Nanobody designs against a LytR/CpsA/Psr regulator C-terminal domain-containing protein

The target, from Candidatus Magasanikbacteria, possibly a single domain: MRQIVSVLFALALWDVSGCTHATGNVEQYAIVVDYSQSLSQMIDRSNCIVPWHRVTEQNFPLKGMKTREAAVVLFKVNEQASATELVEYLERHGLRPAKIEELLAVAENHPNVIEGAVTVSLGSVVQDGQNQASYPSLEWRGGSCILVIRPDKDWDAKSQFLAVVR

The starting nanobody, numbered sequentially along its chain: QVQLQESGGGLVQPGGSLRLSCAASGSIDSYIFVGWYRQAPGKQREQVATIFNNGRINYADSVKGRFTISRDNAKNTVYLQMNSLKPEDTAVYYCNAERYTEDDEPEDSWGQGTQVTVSS

All structures and binding outcomes here were computed, and none were measured.

1. The first candidate carried F52L+D103N. In CDR2, F52 had packed against target I49, G142 and S144, while D103 in CDR3 only grazed target R54. The pair was predicted to impair binding, and the starting design remained the current lead. No reliable pose emerged. Leucine may have covered less surface than the aromatic ring, but the lost charge could also have mattered.

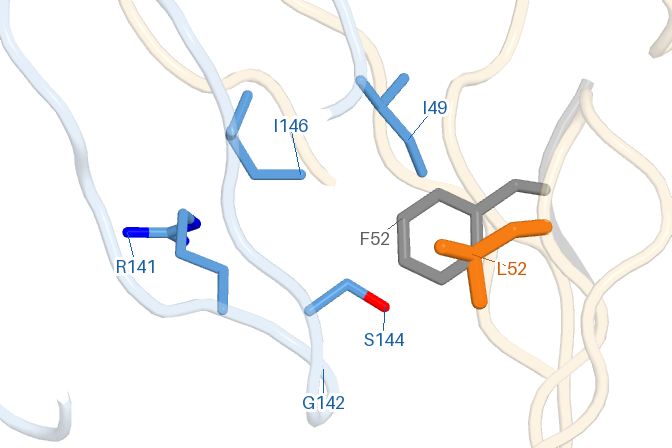
F52L beside target I49, G142, S144 and I146, with the old side chain gray, the new one orange and target residues blue. In every panel, a dashed line is a polar contact in that particular model; the discussion ignores those that don't recur across predictions.

2. F33Q+T50V changed neighbors of target G142. F33 in CDR1 had rested on it and on target R141, and T50 in CDR2 had hydrogen-bonded to its backbone. These edits were predicted to impair binding and were dropped. The complex could not be modelled with confidence. Valine lacks threonine's hydroxyl and glutamine is more polar than phenylalanine, so either could have been responsible.

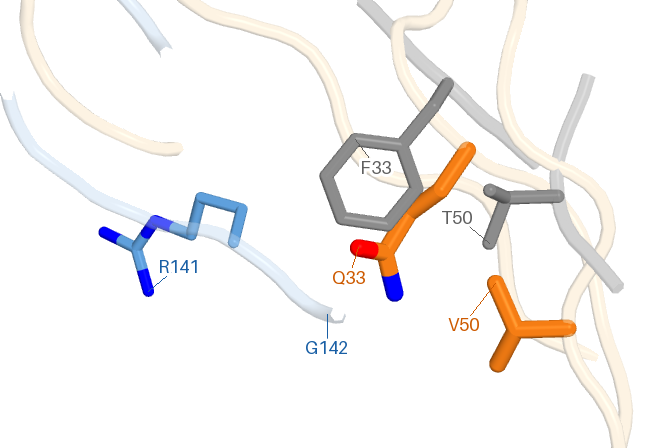
F33Q+T50V with target R141 and G142.

3. Next came N54I+Y100W. N54 in CDR2 had brushed target I49. Y100 in CDR3 had lain against target P51, R141, I146 and V148 and hydrogen-bonded to E139. Predicted binding improved, and this candidate became the current lead. I54 packed against target I49, while W100 kept the tyrosine's packing partners, added R150 and gave up the hydrogen bond. Fuller nonpolar coverage probably helped, though neither edit was tested alone.

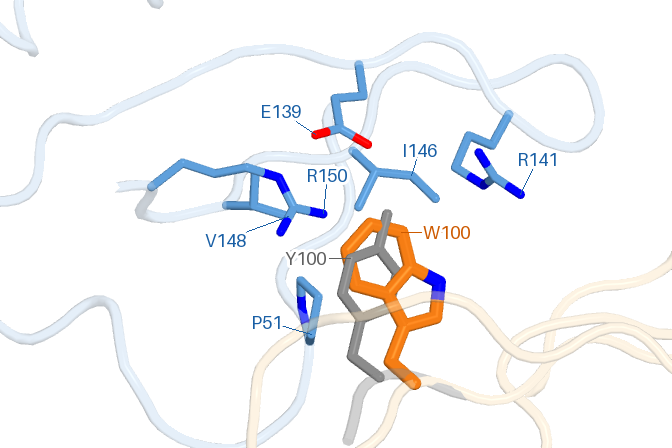
Y100W among target P51, E139, R141, I146, V148 and R150.

4. E102Y replaced a CDR3 glutamate that lightly touched target H53 and R54. Predicted binding was about the same, so E102 stayed. The tyrosine settled against target W52, an aromatic contact that apparently brought no net benefit.

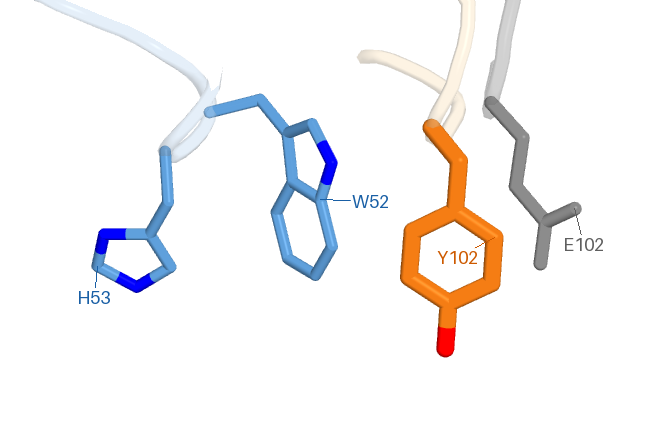
E102Y near target W52 and H53.

5. I32V shortened a CDR1 residue that, in the current lead, only skimmed target I49 and I146. It was predicted to leave binding essentially unchanged and was not kept. V32 met target P51, and binder E102 and D104 reached target W52, but framework Q47 lost its hydrogen bond to the target G143 backbone. These shifts may have offset one another.

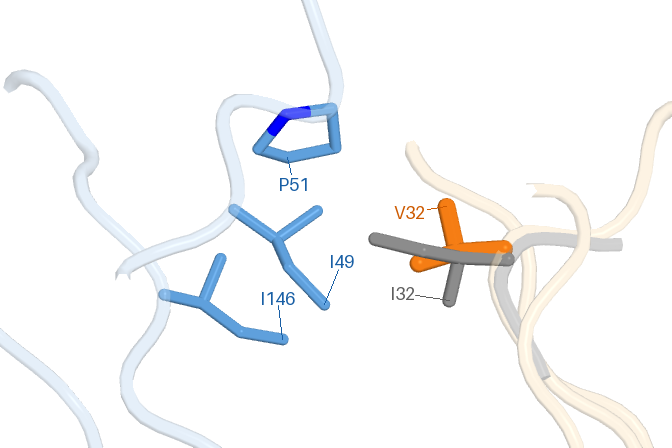
I32V with target I49, P51 and I146.

6. S30F put an aromatic ring in CDR1 where serine had made only glancing contact with target W52. The edit made no appreciable difference to predicted binding and was set aside. F30 found no lasting partner, which suggested that the extra bulk went unused.

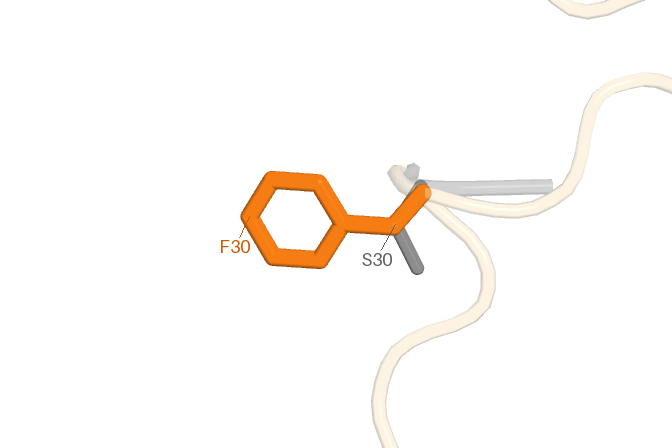
S30F, with no target residue close enough to draw.

7. I32L returned to the CDR1 isoleucine at the margin of target I49 and I146. This candidate was predicted to improve binding and became the current lead. Leucine touched the same residues just as lightly, so the contacts did not explain the gain. Its different branching may have suited the loop's shape.

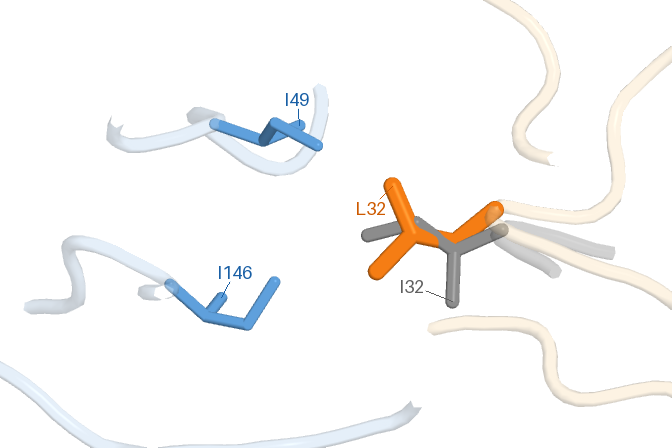
I32L beside target I49 and I146.

8. D104E lengthened a CDR3 aspartate that formed a salt bridge with target R54 and used its backbone to hydrogen-bond to target R150. The edit was predicted to impair binding severely and was discarded. E104 held no stable contact. Binder W100 traded target P51 for E139, binder E102 gained target W52 and the I149 backbone, and framework Q47 lost target G142 and G143. The longer side chain seemed to rearrange the interface unfavorably in this background.

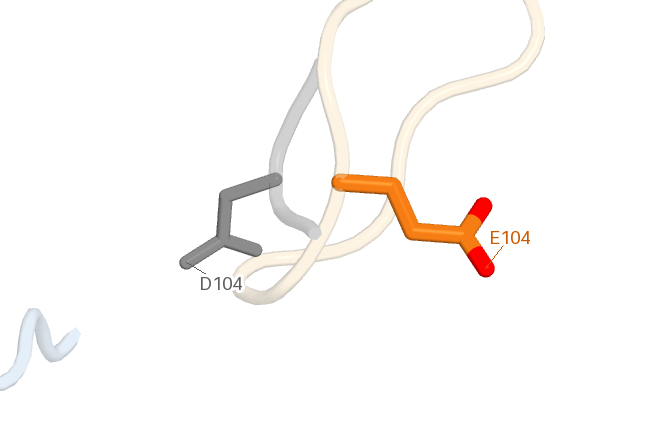
D104E, with the old binder laid onto the new pose and no target residue near enough to draw.

9. Y31L altered a CDR1 tyrosine with no persistent target contact. Predicted binding was sharply impaired, and Y31 was retained. Leucine made no contact either, yet framework Q47 lost its hold on target G142 and G143. The tyrosine may have supported the binder's conformation, affecting the interface indirectly.

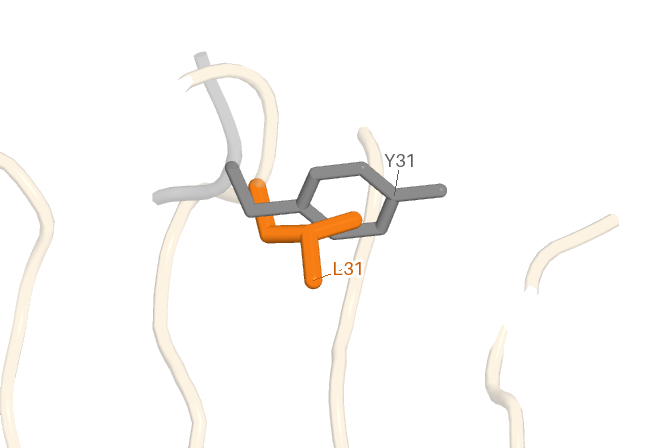
Y31L, with no target residue within drawing range.

10. R56K exchanged a CDR2 arginine that hydrogen-bonded to the target N47 backbone and packed against target N47 and I49. Binding was predicted to hold steady, and the current lead stood. Lysine hydrogen-bonded to target S144 instead, while binder E102 gained target W52. Another long, positive hydrogen-bond donor appeared to serve about equally well.

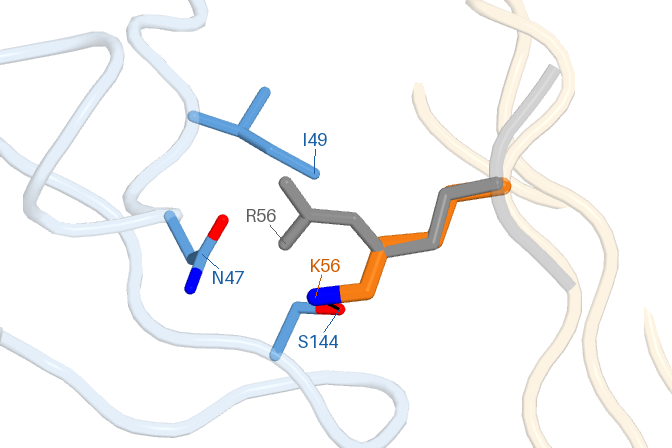
R56K with target N47, I49 and S144.

11. E98L+D104E changed two CDR3 acids. E98 had formed a salt bridge with target R141, and D104 still engaged target R54 and R150. Together the edits were predicted to improve binding, and both entered the current lead. L98 only grazed target R141, and E104 again lacked a stable partner. Binder W100 moved off target P51 onto W52 and E139, and binder E102 also reached target W52. Since D104E alone had done badly on the same parent, E98L made the difference in this pairing, although it was never tried by itself. Leucine may have let CDR3 settle differently, but the contacts offered no clear explanation.

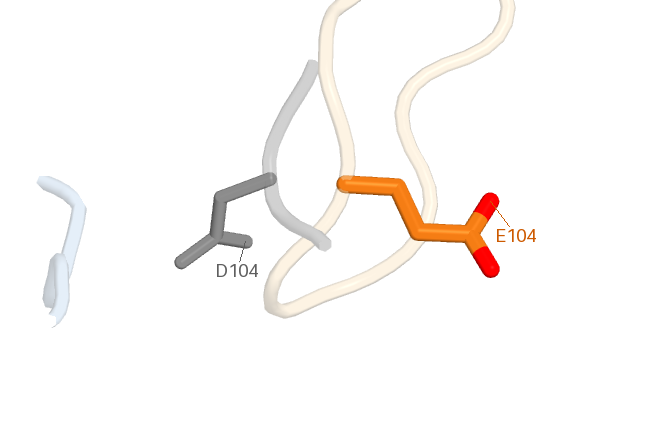
D104E, with the old binder overlaid on the new pose and no target residue close enough to show.

12. F33L removed the CDR1 ring that lay against target R141 and G142. The predicted effect on binding was negligible, and F33 stayed. Leucine kept the contact with target R141 but not G142, suggesting that a smaller nonpolar side chain could do the essential work.

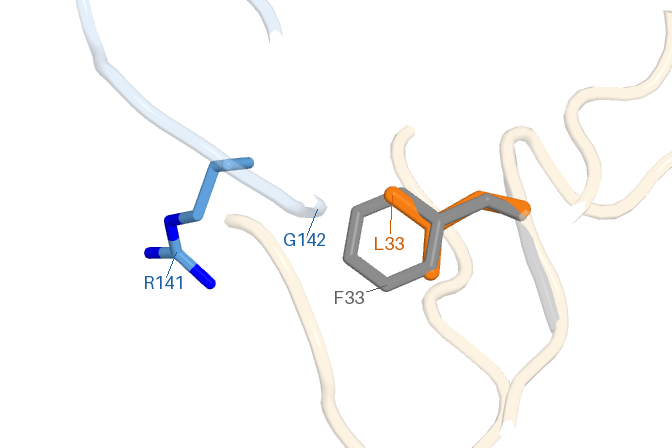
F33L next to target R141 and G142.

13. R56M+L98P edited CDR2 and CDR3 together. R56 had bonded to the target N47 backbone and leaned on target I49, while L98 had brushed target R141. The combination was predicted to impair binding greatly and was not carried forward. It yielded no trustworthy pose. Methionine could not replace arginine's hydrogen bond, and proline may have distorted the base of CDR3, but their effects could not be separated.

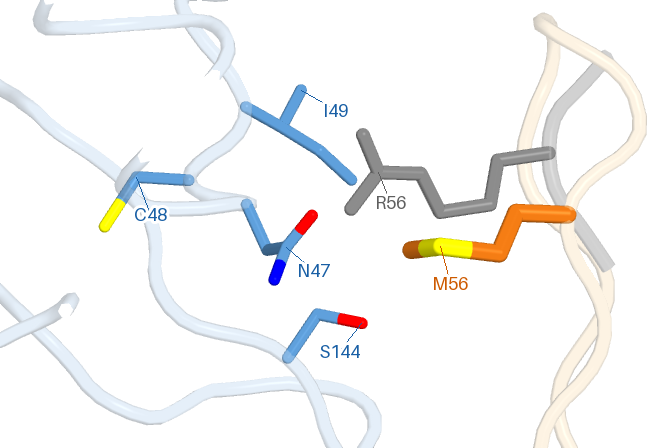
R56M with target N47, C48, I49 and S144.

14. D29S removed a negative charge from a CDR1 position with no regular target contact. Predicted binding hardly moved, leaving the current lead in place. Serine also stayed clear of the target, so the charge seemed to matter little.

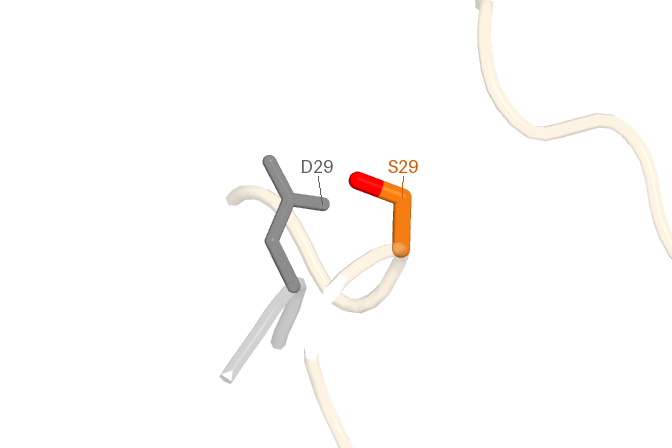
D29S, with no target residue near enough to appear.

15. L32W+I54M changed CDR1 L32, which by now packed against target I146, and CDR2 I54, which rested on target I49. A large impairment of binding was predicted, and neither edit was kept. W32 lay against target I49 and P51, and M54 still reached I49. However, binder F52 lost target I146, and binder E102 lost its salt bridge to target R54. The bulky tryptophan may have crowded its neighbors, though methionine could have contributed.

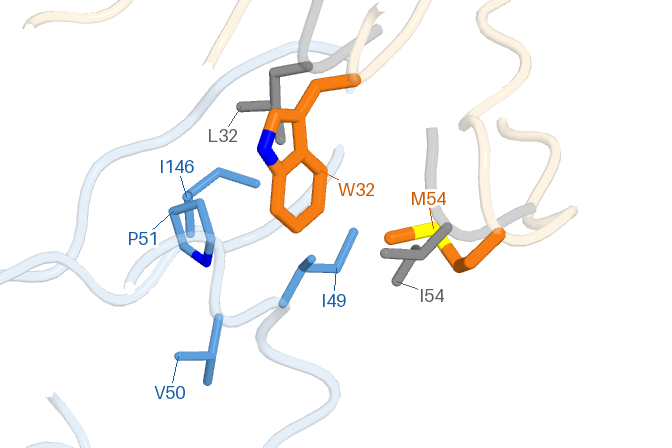
L32W+I54M among target I49, V50, P51 and I146.

16. F52E+E102H replaced the CDR2 ring spanning target I49, G142, S144 and I146, along with the CDR3 glutamate that packed against target W52 and formed a salt bridge with R54. This candidate was predicted to impair binding heavily and was dropped. No dependable pose was found. Placing a charge against a largely nonpolar patch was a plausible cause, as was removing the acidic partner of target R54.

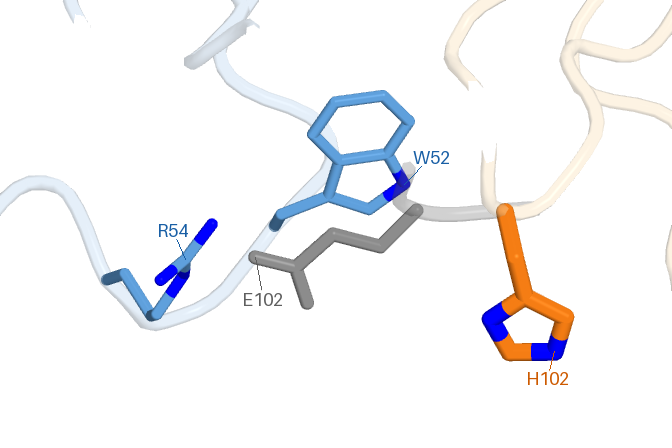
E102H with target W52 and R54, the variant laid onto the earlier design's pose.

17. R56M+P106N changed CDR2 R56, still in contact with target N47 and I49, and CDR3 P106, which packed against target R141. Predicted binding was far weaker, so the current lead was unchanged. M56 kept target I49 without the hydrogen bond to N47, and N106 only skimmed target R141. Binder W100 swapped target E139 for P51 and binder E102 gained target H53, while binder F52 and N58 lost packing on target I146 and G143, respectively. Both R56M candidates fared badly, which cast suspicion on methionine without isolating it, and losing proline may also have loosened CDR3.

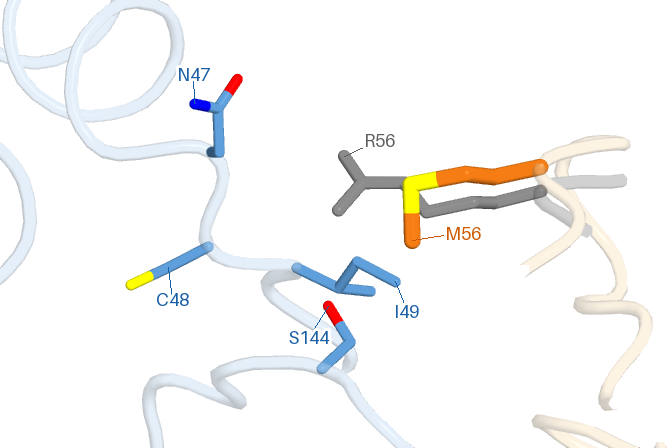
R56M alongside target N47, C48, I49 and S144.

The best design was candidate 11, which carried I32L+N54I+E98L+Y100W+D104E. It was predicted to bind far better than the starting nanobody, with moderate confidence in the modelled interface.

Its sequence: QVQLQESGGGLVQPGGSLRLSCAASGSIDSYLFVGWYRQAPGKQREQVATIFNIGRINYADSVKGRFTISRDNAKNTVYLQMNSLKPEDTAVYYCNALRWTEDEEPEDSWGQGTQVTVSS

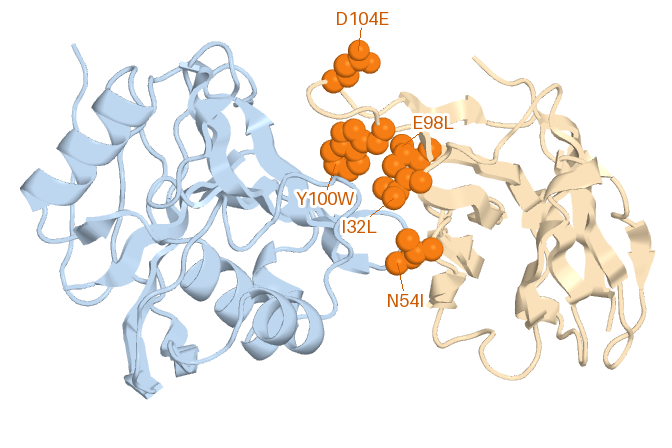
The whole final complex, with the target pale blue, the binder pale orange and side chains that differ from the start as orange spheres.

The predictions favored nonpolar coverage of target I49, I146 and V148, supplied by binder L32, F52, I54 and a large aromatic at 100 that also reached target W52. Leucine was the best residue tried at binder position 32, and either phenylalanine or leucine served at 33, against target R141. Polar binder residues Q47, T50 and N58 hydrogen-bonded to the backbone of the target's G142–G143 loop, and a long, positive donor, arginine or lysine, suited binder position 56.

Acids in CDR3 met the target's arginines: binder E102 and D103 paired with R54, E105 with R150 despite nearby target D154, and D108 with R141, against which binder P106 also packed. Not every salt bridge was needed, since leucine at binder position 98 was favored alongside E104.

The predictions argued against D104E without E98L, and against Y31L even though that position lay off the interface. They also disfavored candidates that replaced F52 or carried F33Q+T50V, L32W+I54M, or R56M with L98P or P106N, although those paired edits left the individual causes uncertain.